User: A tryptophan ringed by binder side chains marks this site on an archaeal target, the MJ1316 RNA cyclic group end recognition domain-containing protein.

Target: MRGTMRRTAREVLNGLRWGGEDRLPLATLWYRDRARPEGVRVIRGSEITGLERRYFTTVSGRLPYYKIERIECAGEVVFDR

Starting nanobody: QVQLQESGGGLVQPGGSLRLSCAASGLTSRILETGWFRQAPGKEREFVAMIYSRNSDIDYADSVKGRFTISRDNGKNTVYLQMDSLKPEDTAVYYCAAQGIDKSAVNPHYASPSWGQGTQVTVSS

Here is the predicted structure of the unmutated complex.
Amino acid sequence: MRGTMRRTAREVLNGLRWGGEDRLPLATLWYRDRARPEGVRVIRGSEITGLERRYFTTVSGRLPYYKIERIECAGEVVFDR
Amino acid sequence: QVQLQESGGGLVQPGGSLRLSCAASGLTSRILETGWFRQAPGKEREFVAMIYSRNSDIDYADSVKGRFTISRDNGKNTVYLQMDSLKPEDTAVYYCAAQGIDKSAVNPHYASPSWGQGTQVTVSS
């Protein structure tokens, strides 16, 4: 993982999982979904089973990181596109 | 709960090599990713390398690319980190980490990370 001017969604999620105590279960993700009226759906950090290079995984499938619009952890915005 | 045991650390001169091993045991239905992190004195823990079991994809930190190689046993219970062309700045405690689905967990679909106890690598003249 690389340090840059701004952290990617993947870097944020890996930081929550591996950066100390596992805080990923405290996260909420707003994920792009054009079929929804709001254009997004909610994914809970507790649903995430893996953090691969281009996709994160849930029990229902693999999802590209680039569709993550926003991440909050414990009420704090930690990623916003 | 997955238990991880690192081995292979030690003292080596600059330019030398070491091979770290991470043996996984305990109740698990699937390990999804296994990798290595390191922590030098006075610094935050940093990512070194990860191997993903689903597609055998591999990721390395820029600081170790071309010098370190992560691999796994065909039996999938042991992951290795071959460290070549070692430099003094590679001195750290190296931790194995794994993410997997644990059949004994209250929520068997929830994955959580496990960490080894660490193995010291020292690169010094």

How do they meet?

Model: All structures and binding effects here are predicted, with no binder made or tested. Numbering each chain sequentially, the target's Trp18 sits against binder Glu33, Phe37, Met50, Ala97, Gln99, Pro113 and Trp115. The binder's CDR2 loop meets target Arg10 and Leu51 through Arg53.

User: The starting nanobody is our reference. L32I changes a CDR1 leucine touching target Thr49, and Y110L a CDR3 tyrosine that hydrogen-bonds to target Asp22 and touches Pro25 and Ser46. What is the consequence for binding?

Model: Reduced binding is predicted. The mutant has no reliable pose, so its contacts are unknown, though leucine cannot supply the tyrosine's hydrogen bond.

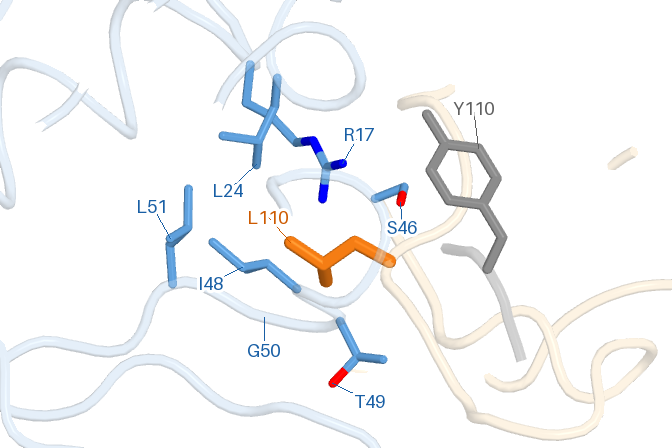
Y110L is overlaid on the reference pose, old side chain gray and new orange, with target residues including Arg17, Leu24 and Ser46 in blue. Only one of the repeated predictions is pictured each time, with dashes for its possible hydrogen bonds; the text follows the consensus of the predictions, so the two can differ.

User: L32E changes that same leucine, while E33P replaces a glutamate touching target Trp18 and hydrogen-bonding to the Leu51 backbone. Is complex formation favoured or disfavoured?

Model: Disfavoured in the prediction, with no dependable placement. Proline cannot make that bond and may distort CDR1, but either edit could be responsible.

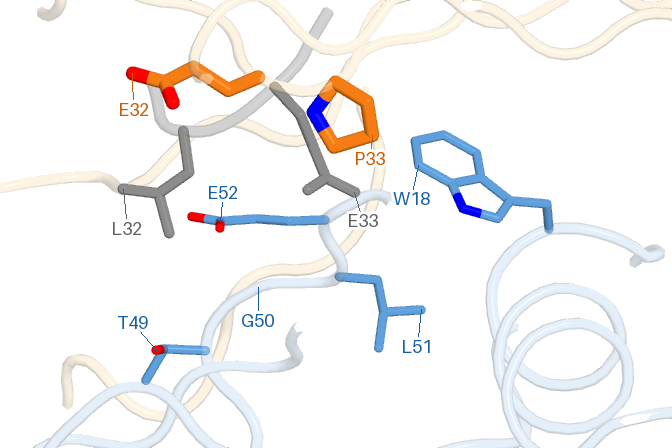
L32E and E33P appear near target Trp18, Thr49 and Leu51.

User: Y52F changes a CDR2 tyrosine that hydrogen-bonds to target Arg10 and lies against Leu51, Glu52 and Arg53. Q99R changes a CDR3 glutamine that hydrogen-bonds to target Arg17 and touches Trp18. Does this mutant bind more tightly than the reference?

Model: Yes, it is predicted to, and it becomes the reference. Phe52 keeps target Leu51 and Glu52. Arg99 lies against target Arg17 and Trp18 and hydrogen-bonds to the Thr49 backbone, perhaps offsetting the like charge of Arg17. Binder Ser112 gains a bond to target Asp22, while binder Leu32 loses its contact and Glu33 its hydrogen bond. Neither edit can be credited alone.

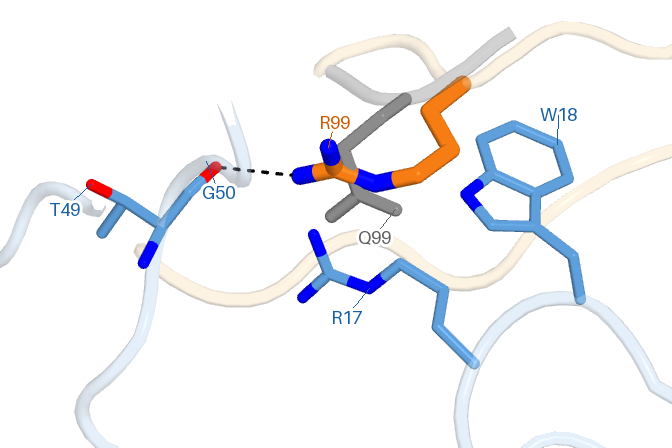
Q99R is shown with target Arg17, Trp18 and Thr49.

User: F52Y restores the hydroxyl beside target Leu51 and Glu52. D59I replaces a CDR2 aspartate that forms a salt bridge with target Arg10 and touches Arg53. Summarise the effect.

Model: Greatly reduced predicted binding. Tyr52 bonds to the target's Leu51 backbone and Ile59 still touches Arg53, but the salt bridge disappears, plausibly the main cost. Binder Arg54 also stops resting on target Arg62.

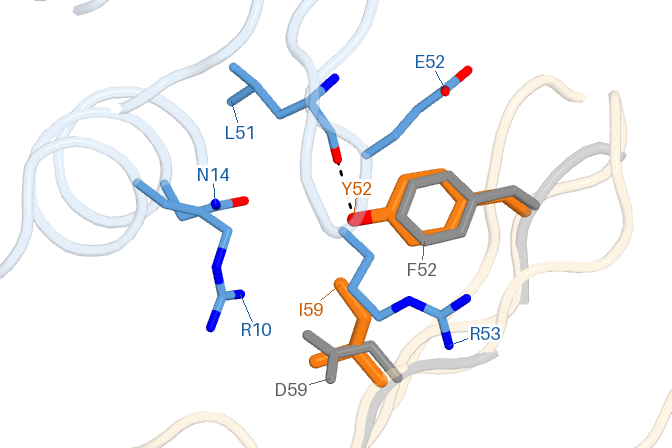
F52Y and D59I are shown with target Arg10, Leu51 and Arg53.

User: R54S and D57S replace CDR2 residues salt-bridged to target Glu52 and Arg53, respectively. Binder Arg54 also lies against the like-charged target Arg62. Is the complex favoured?

Model: It is computed to be disfavoured. Ser54 makes no lasting contact and Ser57 only grazes target Glu52. Losing both bridges probably outweighs any relief of repulsion.

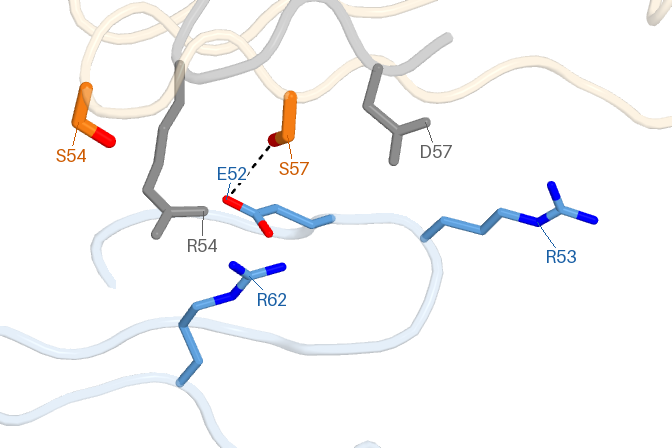
R54S and D57S appear with target Glu52, Arg53 and Arg62.

User: I58V shortens a CDR2 residue whose backbone hydrogen-bonds to target Arg53. A98D replaces a CDR3 alanine just brushing target Trp18. Is binding tighter?

Model: No, predicted binding is far weaker, and no clear pose emerges. Putting a charge beside the largely nonpolar cluster around target Trp18 may be costly.

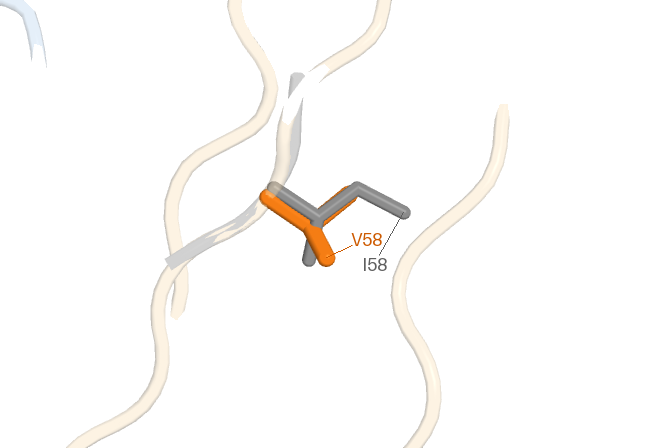
I58V is shown with no target residue near enough to draw.

User: E33I replaces the glutamate against target Trp18, and R99Y the arginine meeting target Arg17, Trp18 and Thr49. What happens to binding?

Model: It is predicted to fall sharply, leaving the placement uncertain. Branched and aromatic side chains may fit around target Trp18 less well than the flexible ones they replace.

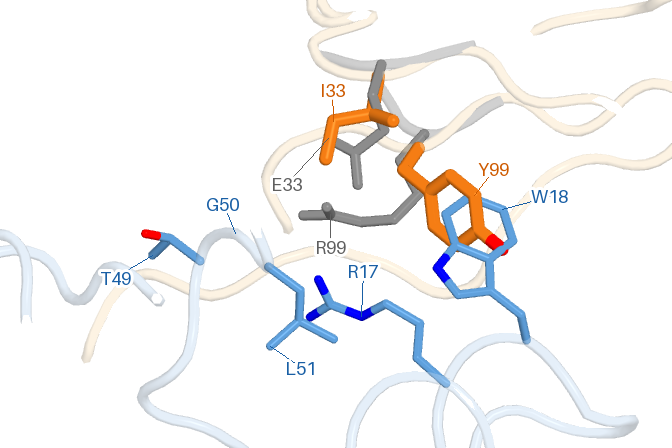
E33I and R99Y are overlaid on the reference pose near target Arg17, Trp18 and Thr49.

User: E33Y changes that glutamate beside target Trp18, and D59N neutralises the partner of target Arg10. Do they favour or disfavour the complex?

Model: They are expected to disfavour it strongly. Without a trustworthy pose, crowding at the tryptophan and loss of the charge pair are only possibilities.

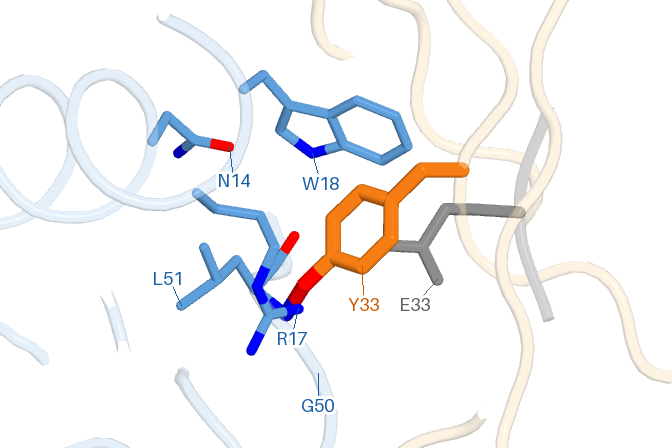
E33Y appears with target Arg17, Trp18 and Leu51.

User: F52W enlarges the ring on target Leu51 and Glu52. P113D replaces a CDR3 proline nestled against target Arg17, Trp18 and Asp22. Does this mutant hold more tightly?

Model: No, modelled binding is much weaker, with no settled arrangement. Tryptophan may be too large, and aspartate would trade a nonpolar ring for a like charge near target Asp22.

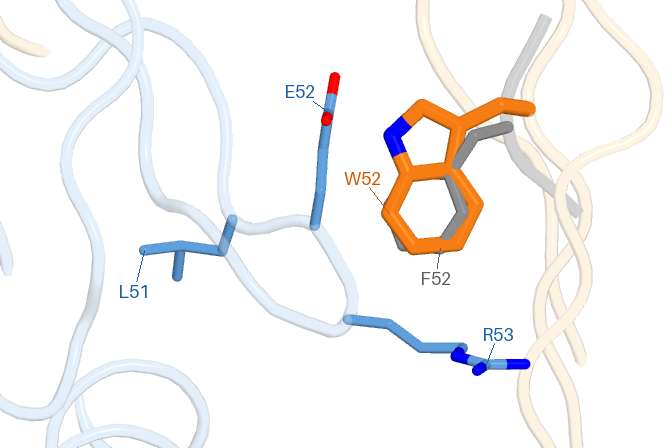
F52W is overlaid on the reference pose beside target Leu51, Glu52 and Arg53.

User: D57F replaces the aspartate paired with target Arg53. Y110K replaces the tyrosine, which now hydrogen-bonds to target Arg17 and Asp22 and touches Leu24, Pro25 and Ser46. Summarise the consequence.

Model: Much poorer predicted binding. The new contacts cannot be assigned, although phenylalanine cannot keep the salt bridge, which may contribute.

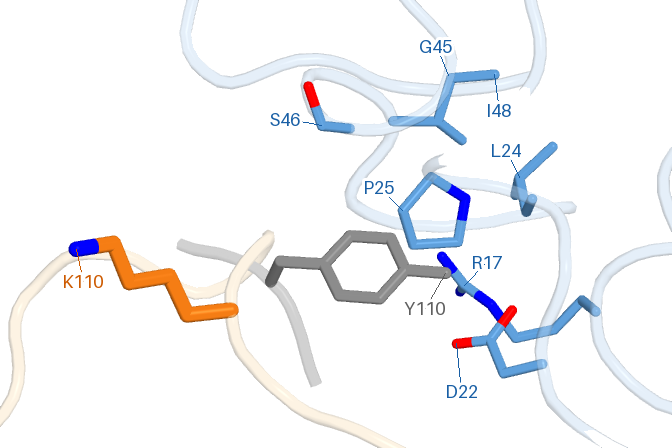
Y110K is shown with target Arg17, Asp22, Pro25 and Ser46.

User: I58V again trims the residue whose backbone bonds to target Arg53, and Y110G removes the side chain reaching target Arg17, Asp22 and their neighbours. Is complex formation favoured?

Model: Strongly favoured in the prediction, and this mutant becomes the reference. Val58 only skims target Arg53 and Gly110 has no persistent contact. However, binder Glu33 regains its bond to the target's Leu51 backbone, and binder His109 gains contact with target Ser46 and Glu47. Glycine may let CDR3 settle in a way that leucine and lysine do not, though its effect is not separated from that of I58V.

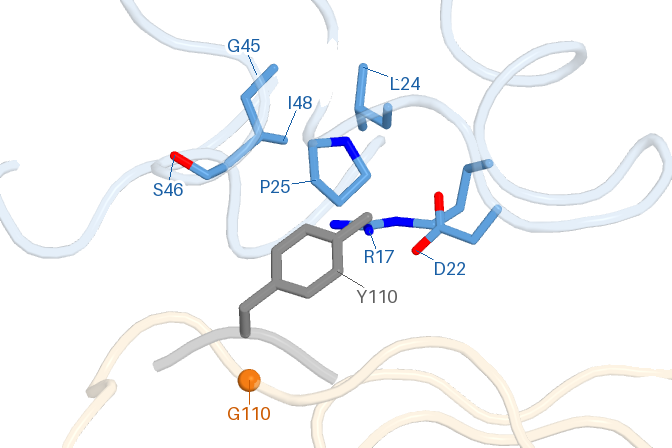
Y110G is shown with target Arg17, Asp22, Pro25 and Ser46.

User: F52Y alters the ring against target Leu51 and Glu52, and N55E a CDR2 asparagine that scarcely reaches Glu52. Is binding tighter than with the new reference?

Model: No, it is computed to be far weaker. Tyr52 bonds to target Arg10, and Glu55 finds no stable partner. Binder His109 shifts from target Val59 to Thr49, binder Arg99 loses its hydrogen bond, and binder Asp59 leaves target Arg53. Repulsion between the new glutamate and target Glu52 could contribute.

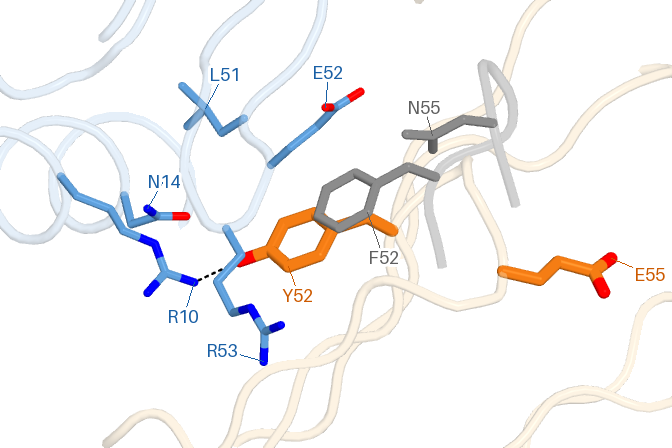
F52Y and N55E appear with target Arg10, Leu51 and Glu52.

User: E33Y replaces the glutamate now touching target Trp18 and Gly50 and bonding to Leu51. S112V replaces the CDR3 serine bonded to target Asp22. How does binding respond?

Model: A large predicted drop, with no credible pose. Valine lacks the serine's hydroxyl, and tyrosine may again crowd the target's tryptophan.

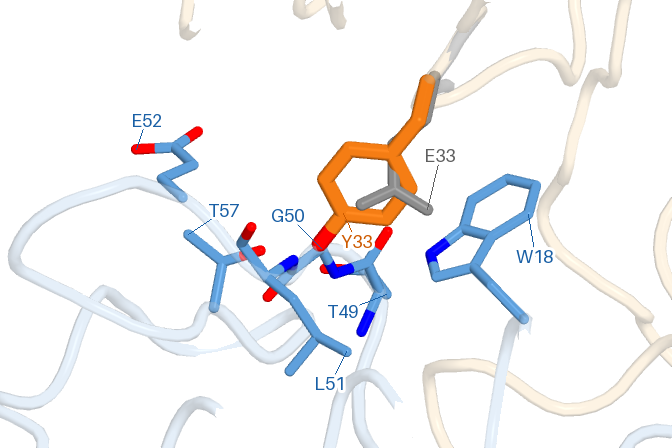
E33Y is overlaid on the reference pose near target Trp18, Gly50 and Leu51.

User: S112Y changes that partner of target Asp22, and P113I the proline against target Arg17, Trp18 and Asp22. Is association favoured or disfavoured?

Model: Heavily disfavoured, as modelled, and the geometry is unresolved. This stretch of CDR3 may have room only for compact residues.

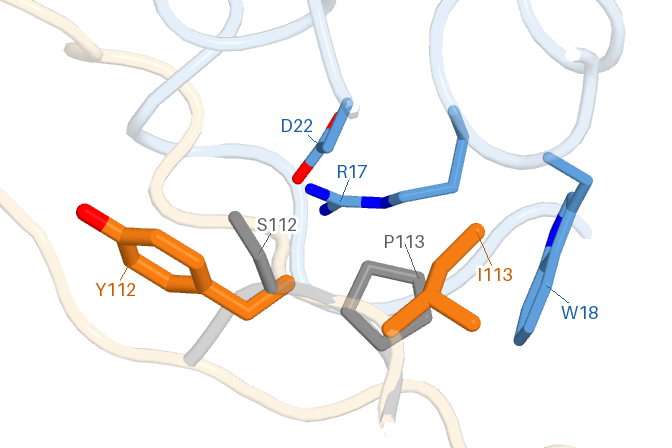
S112Y and P113I are overlaid on the reference pose beside target Arg17, Trp18 and Asp22.

User: F52Y and V58I restore starting residues where phenylalanine touches target Leu51 and Glu52 and valine skims Arg53. Does the mutant bind more tightly?

Model: No, weaker binding is predicted. Tyr52 adds hydrogen bonds to target Arg10 and the Leu51 backbone, Ile58 still hardly meets the target, and binder His109 gains target Thr49. These contacts do not explain the decline.

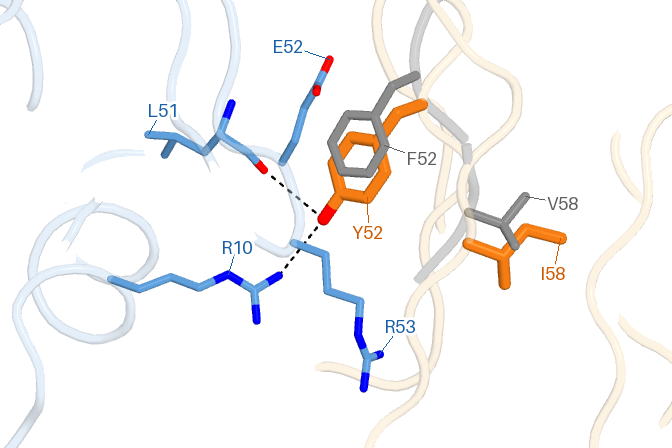
F52Y and V58I appear with target Arg10, Leu51 and Arg53.

User: R54K changes the arginine bridging to target Glu52 and touching Arg62, and D59W the aspartate bridging to target Arg10 and touching Arg53. Summarise the effect on binding.

Model: Greatly reduced, by prediction. Lys54 holds no steady contact, while Trp59 rests on target Arg10 and Asn14. CDR3 gains hydrogen bonds to target Ser46 and Arg17, but binder His109 trades target Ser46 and Glu47 for Thr49, and binder Glu33 loses its hydrogen bond. The new contacts probably cannot replace the lost salt bridges.

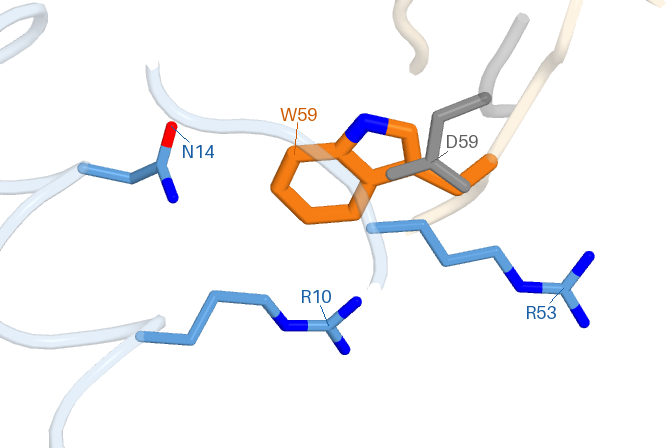
D59W is shown with target Arg10, Asn14 and Arg53.

User: Which design is best overall?

Model: The reference carrying Y52F, I58V, Q99R and Y110G. Its interface is confidently modelled, and it is predicted to bind far better than the start.

Final design: QVQLQESGGGLVQPGGSLRLSCAASGLTSRILETGWFRQAPGKEREFVAMIFSRNSDVDYADSVKGRFTISRDNGKNTVYLQMDSLKPEDTAVYYCAARGIDKSAVNPHGASPSWGQGTQVTVSS

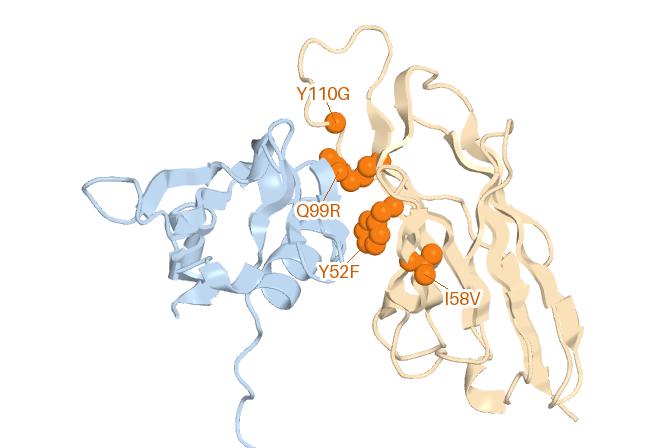
The whole final complex shows the target in pale blue and the binder in pale orange, with side chains that differ from the start as orange spheres.

User: What does this target want from a binder?

Model: The predictions favour surrounding target Trp18 with the binder's nonpolar Phe37, Met50, Ala97, Pro113 and Trp115, plus flexible Glu33 and Arg99, which also hydrogen-bond to the target backbone. In CDR2 they favour complementary charges, with binder Arg54, Asp57 and Asp59 facing target Glu52, Arg53 and Arg10, respectively, alongside binder Phe52 and Val58. In CDR3 they favour glycine at 110, His109 against the target surface, and a small hydrogen-bonding residue at 112 for target Asp22.

They argue against breaking those salt bridges, adding bulk or new acidic residues around the tryptophan, or enlarging binder Phe52, even for an extra hydrogen bond. Because every mutant carries paired edits, each single-position preference remains an inference.